The target is a DUF6894 domain-containing protein from Methylobacterium.

Target sequence: MPAYRFTVTIDDHAPHEPVFRHLRDADQAFDEAGRLAREIWAASGDQRLMRAVVVVTDAEGEIVLEFPFTEAITGP

Starting nanobody binder, numbered sequentially rather than by an antibody scheme: QLQLVESGGGLVQAGGSMRLSCAASGTVRRYVAGWHRQAPGKQRELVAKILVINTDYDDSVKGRFTISRDNTKNTVYLQMNSLKVEDTAVYYCAAARISSREYAYWGQGTQVTVSS

This is the structural model for those sequences.
């Protein structure tokens, strides 16, 4: 299964260590990015997370998706 | 299947501005969106693409065109400023699922004509 790297960025800084997952495809990575954002939001009082984005890269270093924390927090 | 409908094209004088819209029939959150154009006698070419924040532009439009998206409206925009006669083309909205490398969903196109 392909490898994906999840990086939480705030204003071009990445204050969290990256998360690595082996997932079937980018659709699974999209779901994981949302889950990761909600988990970090629930565990943190850092209001800067309202500007944060989960950036997901594949094994070749290409950005395959971006998941804003606001979409994770305000989703259904 | 995702359906895309372009609007906003028409006639504009060189130096003018125009905004194209692309309405999608469903959520576009899992798609890379792009605008392509085809001038008479030329091959269709990518003009701009957007994930959510990350954008990429053809060199001929950098600094003049801005792609954006509104996921709550399932709509993708192309703001075109400082238009040139060379920008005259049929503009197509297109989408590729993030799990794919191909633009598989296409609109019917909207004509943009720039007169001097």
């Amino acid at each position: 299964m392909p490898a994906y790297r999840f990086t939480v960025t705030i204003d071009d800084h990445a204050p969290h260590e990256p998360v690595f997952r082996h997932l079937r495809d980018a659709d699974q990575a999209f779901d994981e990015a949302g889950r990761l954002a909600r988990e970090i939001w629930a565990a943190s009082g850092d209001q800067r997370l309202m500007r944060a984005v989960v950036v997901v890269t594949d094994a070749e270093g290409e950005i395959v998706l971006e998941f804003p924390f606001t979409e994770a927090i305000t989703g259904p | 299947q995702l359906q895309l409908v372009e609007s906003g094209g028409g006639l504009v004088q060189a130096g003018g501005s125009m905004r194209l819209s692309c309405a999608a029939s469903g959520t576009v959150r899992r798609y890379v969106a792009g605008w392509h154009r085809q001038a008479p006698g030329k091959q269709r070419e990518l003009v701009a693409k957007i994930l959510v924040i990350n954008t990429d532009y053809d060199d001929s439009v950098k600094g003049r065109f801005t792609i954006s998206r509104d996921n709550t409206k399932n709509t993708v925009y192309l703001q075109m400023n400082s238009l040139k006669v060379e920008d005259t083309a049929v503009y197509y909205c297109a989408a590729a699922r993030i799990s794919s490398r191909e633009y598989a969903y296409w609109g019917q196109g909207t004509q943009v004509t720039v007169s001097s």

All structures and binding outcomes described here are computed, not measured.

What does Arg30His do in the binder's CDR1, where arginine forms salt bridges with target Asp27 and Asp31, hydrogen-bonds to the Asp27 backbone and rests against Phe30? It is predicted to diminish binding relative to the parent, the best design so far, and is dropped. The variant cannot be placed reliably, but a shorter, mostly neutral histidine probably pairs poorly with these acids.

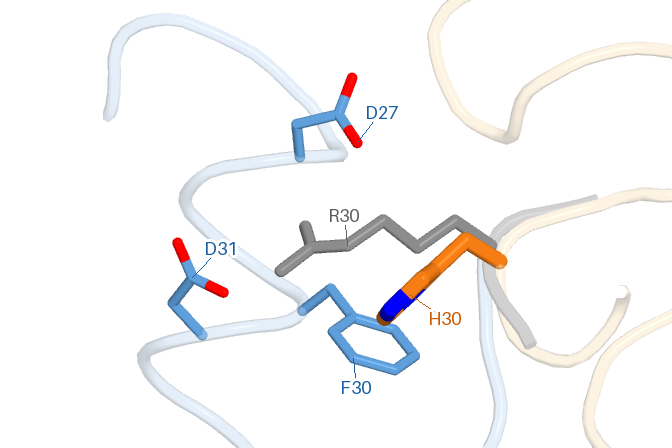
Arg30His overlaid on the parent's pose, with the old side chain gray, the new one orange, and target Asp27, Phe30 and Asp31 blue. Each close-up shows one of several predicted models, with close polar atoms joined by dashes; the text counts only contacts that most of the models share.

How does Val52Phe fare in CDR2, where the binder's valine touches target Glu66 and makes a backbone hydrogen bond to it? This mutation is expected to reduce affinity, so valine stays. No dependable binding mode emerges; the rigid ring may be hard to accommodate.

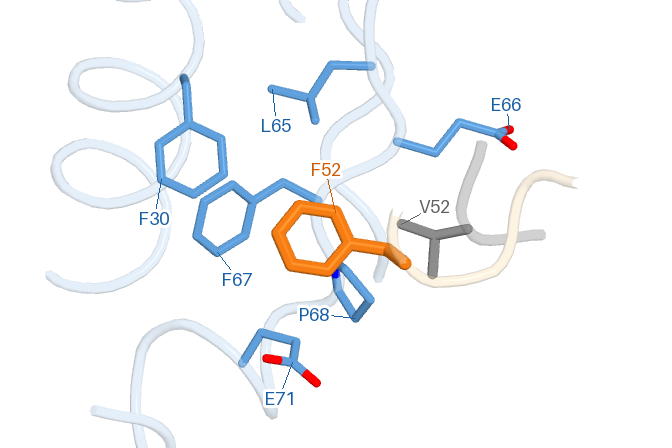
Val52Phe beside target Phe30, Leu65, Glu66, Phe67, Pro68 and Glu71.

What about Leu51Phe/Ile98Tyr, given that binder Leu51 meets target Ile63 and Glu66, while Ile98 in CDR3 meets target Ala26, Phe30 and Leu65? The pair is predicted to be very harmful and is discarded. Its placement is uncertain. Either ring might crowd the interface, and this step cannot separate them.

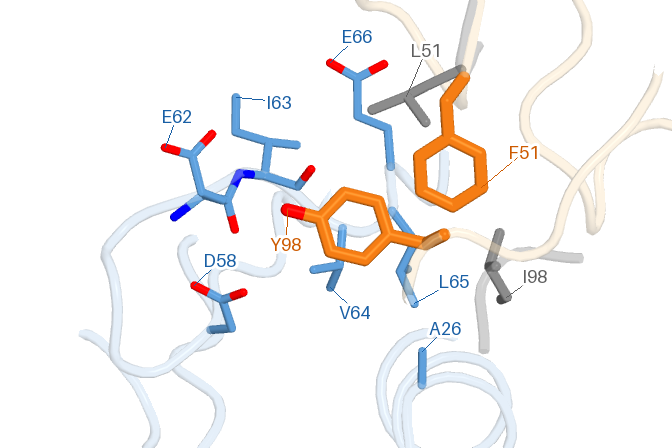
Leu51Phe/Ile98Tyr overlaid on the parent's pose, near target Ala26, Ile63, Leu65 and Glu66.

And Leu51Phe alone, changing only the contact with target Ile63 and Glu66? The modelled interface deteriorates, and leucine is retained. With no trustworthy pose, a poor fit for the ring is only an inference. The loss is smaller than the pair's, suggesting that Ile98Tyr adds harm there.

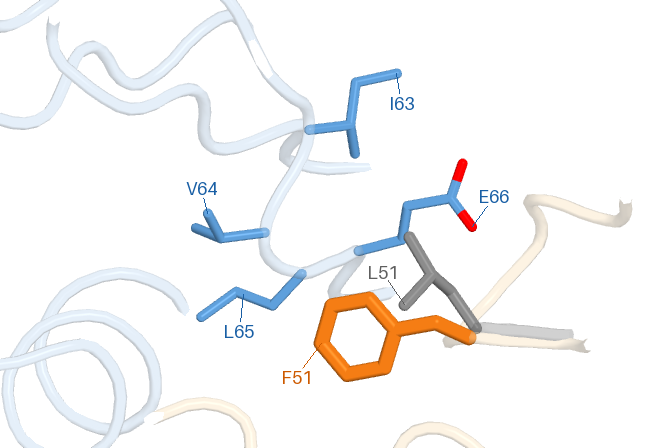
Leu51Phe overlaid on the parent's pose, near target Ile63, Val64, Leu65 and Glu66.

What follows from Ile53His, where the CDR2 isoleucine lies against target Val53 and has a backbone hydrogen bond to Glu66? Predicted binding diminishes sharply, and the parent stands. The new contacts are unresolved, though the histidine ring may be the wrong shape for this spot.

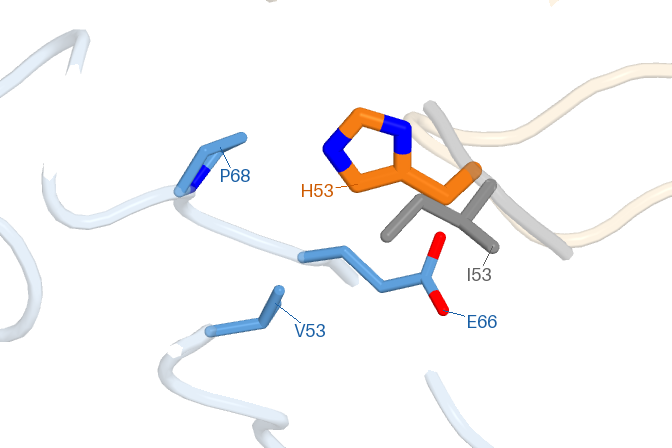
Ile53His overlaid on the parent's pose, near target Val53, Glu66 and Pro68.

How does Ile53Asn do at that same contact with target Val53 and Glu66? It is predicted to be harmless but no better, so it is not kept. Asparagine touches target Pro68 instead, and binder Val52 gains contact with target Phe30 and Glu71. Binder Arg29 bonds to the target's Glu71 backbone, while binder Arg30 and Leu51 lose target Asp27 and Ile63, respectively. These gains and losses may cancel.

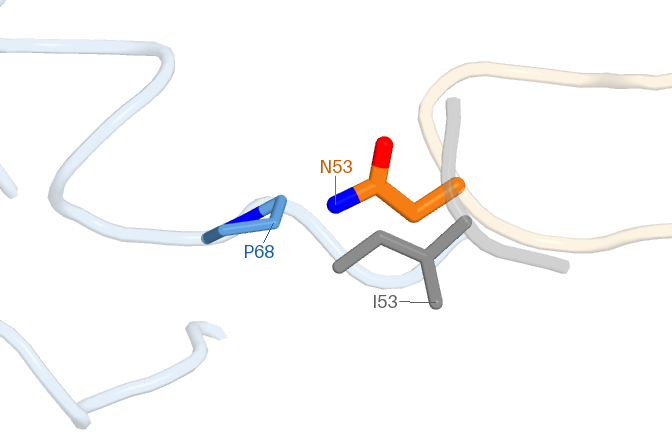
Ile53Asn beside target Pro68, with the parent overlaid on the new pose.

What happens with Arg97Lys in CDR3, where the binder's arginine forms a salt bridge with target Asp27? The swap is expected to reduce affinity and is set aside. Its geometry is unclear, but since lysine keeps the positive charge, arginine's reach or its broad hydrogen-bonding tip probably matters.

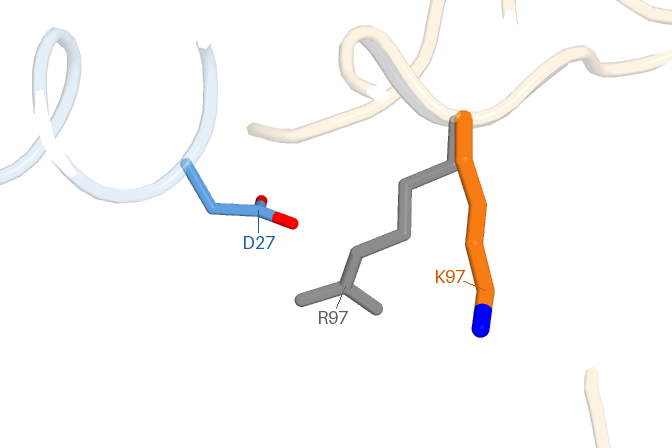
Arg97Lys beside target Asp27.

What does Arg29Ser do in CDR1, where arginine leans on target Phe30 and forms a salt bridge with Glu71? It is predicted to be harmful, leaving the parent unchanged. Serine still touches Phe30 and hydrogen-bonds to Glu71, so the missing charge pairing may be the cost. Binder Asn54 gains target Ile63, but binder Arg30, Ile53 and Ser99 lose contact with the target's Asp27 backbone, Val53 and Asp25, respectively.

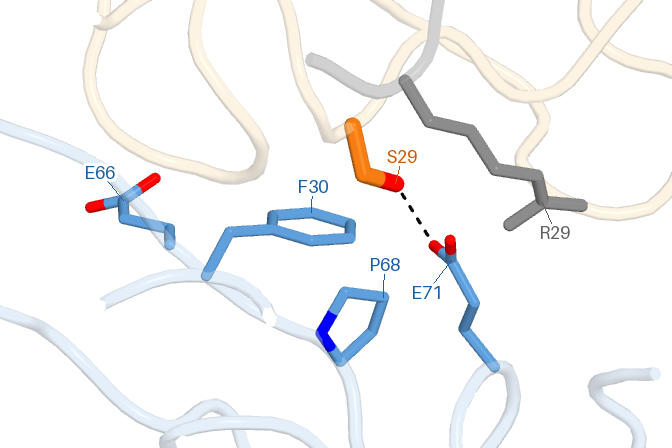
Arg29Ser beside target Phe30, Glu66, Pro68 and Glu71.

What of Arg30Pro/Arg97Tyr, when both binder arginines pair with target Asp27, and Arg30 also contacts target Asp31 and Phe30? The modelled interface deteriorates severely, and neither mutation is kept. No reliable pose remains. Losing positive charge opposite an acidic patch is a plausible cause, and proline may also distort CDR1.

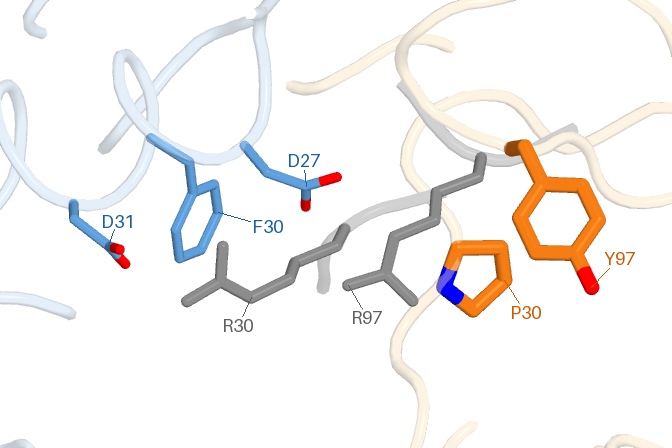
Arg30Pro/Arg97Tyr overlaid on the parent's pose, near target Asp27, Phe30 and Asp31.

How does Ile98Leu affect the binder's contact with target Ala26, Phe30 and Leu65? It is predicted to diminish binding, so isoleucine stays. Leucine keeps Phe30 and Leu65 but loses Ala26, and binder Arg30 and Arg97 lose their salt bridges to target Asp27. Moving the side chain's branch point seems enough to disturb the fit.

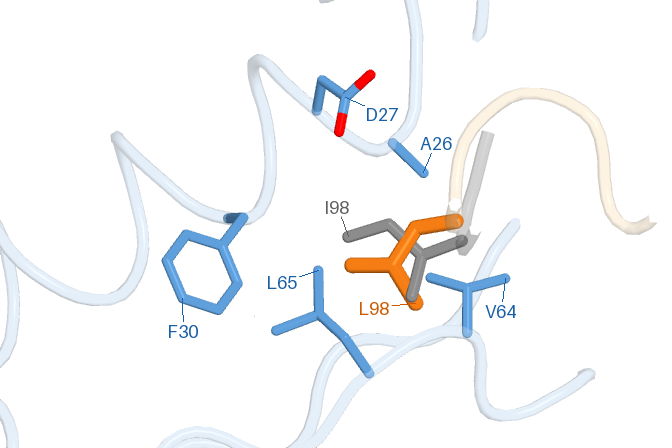
Ile98Leu beside target Ala26, Asp27, Phe30, Val64 and Leu65.

What comes of Val52Gly/Ser99Leu, where binder Val52 contacts target Glu66, and Ser99 in CDR3 touches target Asp25 and hydrogen-bonds to Asp27? Together they are expected to reduce affinity greatly and are rejected. The binder's position is uncertain, but lost packing at 52, a lost hydroxyl at 99, or both could be responsible.

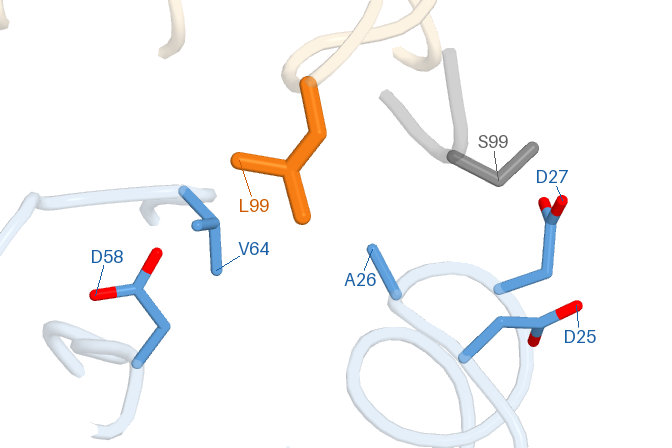
Ser99Leu overlaid on the parent's pose, near target Asp25, Ala26 and Asp27.

How does Leu51Arg fare where the binder's leucine sits against target Ile63 and Glu66? It is predicted to be very harmful and is dropped. No clear contacts can be assigned. Although Glu66 offers an opposite charge, this result and Leu51Phe suggest a site suited to a medium-sized, nonpolar side chain.

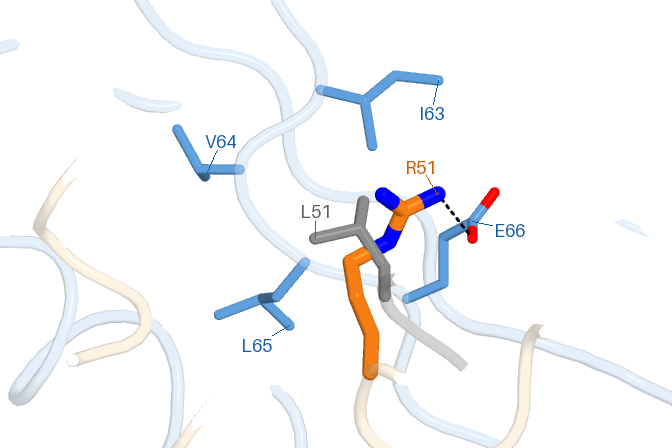
Leu51Arg beside target Ile63, Val64, Leu65 and Glu66.

What does Val52Leu do, replacing the valine that touches target Glu66 and shares a backbone hydrogen bond with it? It is predicted to boost binding, and the variant becomes the parent. Leucine leaves Glu66 for target Phe30, Phe67, Pro68 and Glu71. It probably reaches this largely hydrophobic patch between helix and strand better than valine, while fitting more easily than phenylalanine. Nearby, binder Ile53 settles against target Glu66, binder Arg29 trades target Phe30 for Pro76 and the Glu71 backbone, and binder Arg30 releases target Asp27.

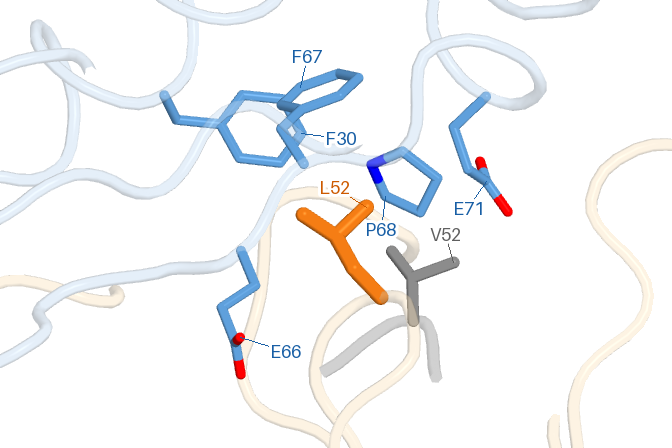
Val52Leu beside target Phe30, Glu66, Phe67, Pro68 and Glu71, with the earlier binder overlaid on the new pose.

What about Arg29Ser/Asn54Thr, when binder Arg29 now holds target Glu71 and Pro76, and Asn54 in CDR2 only grazes target Glu66? The modelled interface improves, and both mutations are carried forward. Ser29 just brushes target Phe30 and Glu71, Thr54 hydrogen-bonds to target Glu66, and binder Leu51 gains target Leu65. The threonine's bond may help, but Arg29Ser alone is tested only on an earlier parent, so neither mutation can take sole credit.

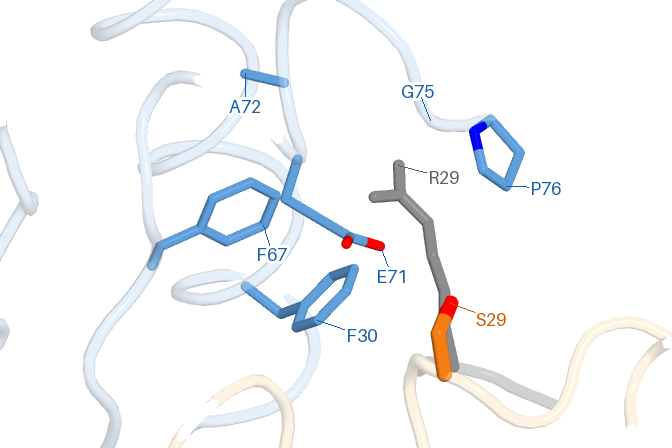
Arg29Ser beside target Phe30, Phe67, Glu71 and Pro76.

What follows from Leu52Gly, at the binder's contact with target Phe30, Phe67, Pro68 and Glu71? This step is predicted to diminish binding greatly, so leucine remains. The variant has no well-defined pose; glycine presumably leaves the hydrophobic patch uncovered and loosens the loop.

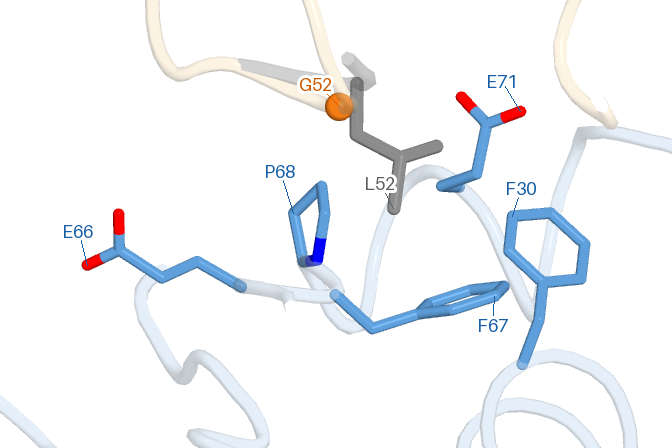
Leu52Gly overlaid on the parent's pose, near target Phe30, Phe67, Pro68 and Glu71.

How does Ile53Tyr/Arg97Asn do, with binder Ile53 lying against target Val53, Glu66 and Pro68, and binder Arg97 only skimming target Asp27? Expected affinity is much reduced, and the parent is retained. The new contacts are uncertain. Tyrosine may fit poorly, as histidine seems to, but the lost charge at 97 could also contribute.

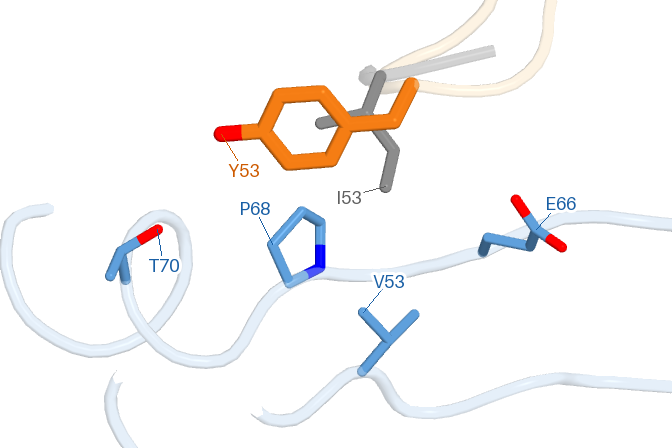
Ile53Tyr beside target Val53, Glu66, Pro68 and Thr70.

What happens with Ser100Thr, at a CDR3 position with no consistent target contact? It is expected to enhance affinity and is carried forward. Threonine makes no lasting contact either, but binder Arg101 gains a hydrogen bond to the backbone of target Val64. The effect may be indirect, with the branched side chain steadying the loop.

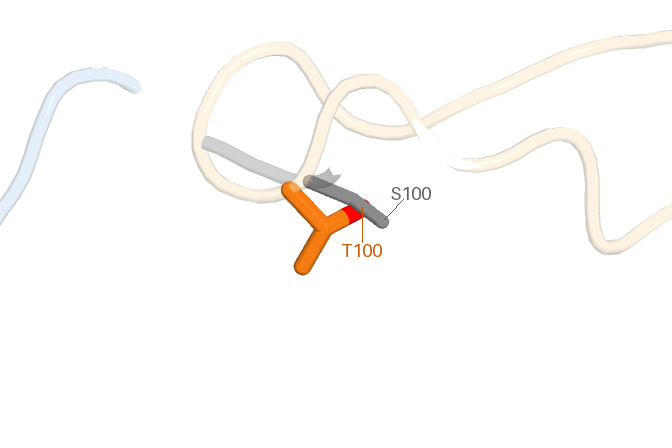
Ser100Thr, with no target residue close enough to be drawn.

What does Arg101Phe do, where the binder's arginine hydrogen-bonds to the backbone of target Val64? The modelled interface deteriorates sharply, and arginine stays. The variant cannot be positioned with confidence, but phenylalanine's side chain offers neither charge nor a hydrogen-bond donor, which may explain the loss.

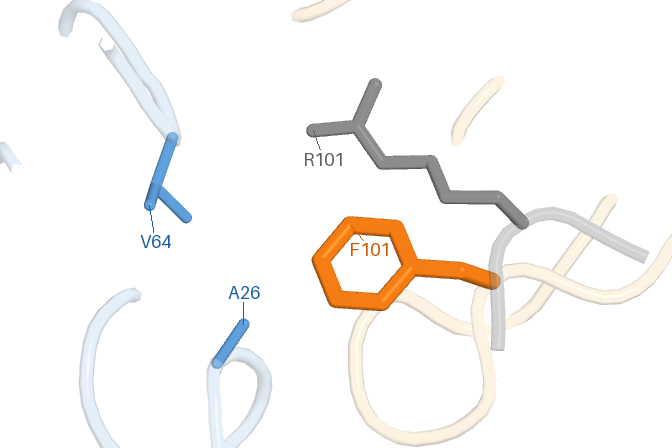
Arg101Phe overlaid on the parent's pose, near target Ala26 and Val64.

And Ser99Leu alone, where the binder's serine touches target Asp25 and makes side-chain and backbone hydrogen bonds to Asp27? It is predicted to be very harmful and is not kept. Although its pose is unresolved, a larger, nonpolar side chain probably suits this acidic spot poorly. It may also contribute to the loss with Val52Gly/Ser99Leu.

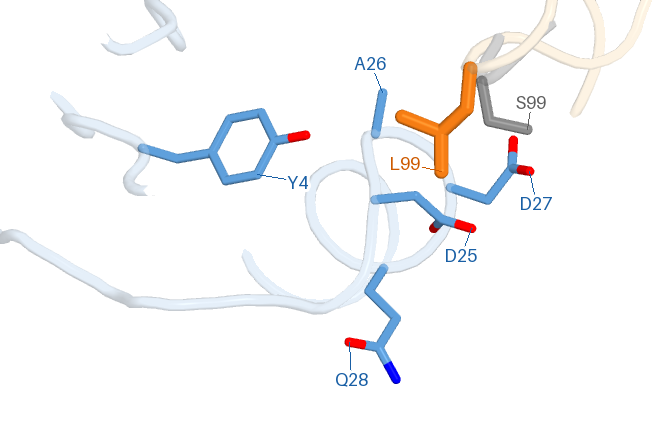
Ser99Leu overlaid on the parent's pose, near target Asp25, Ala26, Asp27 and Gln28.

The best design in the series carries Arg29Ser/Val52Leu/Asn54Thr/Ser100Thr. It is predicted to bind far better than the starting nanobody, and its interface is modelled with confidence.

Final sequence: QLQLVESGGGLVQAGGSMRLSCAASGTVSRYVAGWHRQAPGKQRELVAKILLITTDYDDSVKGRFTISRDNTKNTVYLQMNSLKVEDTAVYYCAAARISTREYAYWGQGTQVTVSS

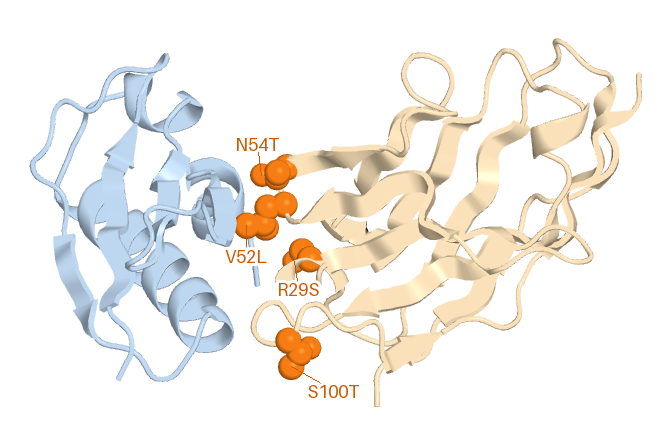
The whole final complex, with the target pale blue, the binder pale orange and the side chains that differ from the start as orange spheres.

What, then, does this target want from a binder? The predictions favor aliphatic side chains of the right shape at the center: Leu52 against target Phe30, Phe67 and Pro68, Ile98 against target Ala26 and Phe30, and Leu51 against target Leu65. Binder Ile53 covers target Val53, Glu66 and Pro68, though asparagine is tolerated there in the starting design.

Around that core, they favor polar partners for the target's acids. Binder Arg30 pairs with target Asp31, and the binder's small hydroxyl-bearing Ser99, Thr54 and Ser29 hydrogen-bond to target Asp27, Glu66 and Glu71, respectively, although Ser29 is favored only in designs that also carry Leu52 and Thr54. The binder's framework Arg69 and Asn71 also engage target Glu71. In CDR3, the predictions prefer arginine at 97, threonine at 100, and arginine at 101 to reach the backbone of target Val64.

They disfavor aromatic rings at binder positions 51, 52, 53, 101 and probably 98, along with histidine at 30, arginine at 51, glycine at 52 and leucine at 99. Even the conservative Ile98Leu and Arg97Lys are expected to reduce affinity in the starting design, so side-chain shape appears to matter alongside charge and hydrophobicity.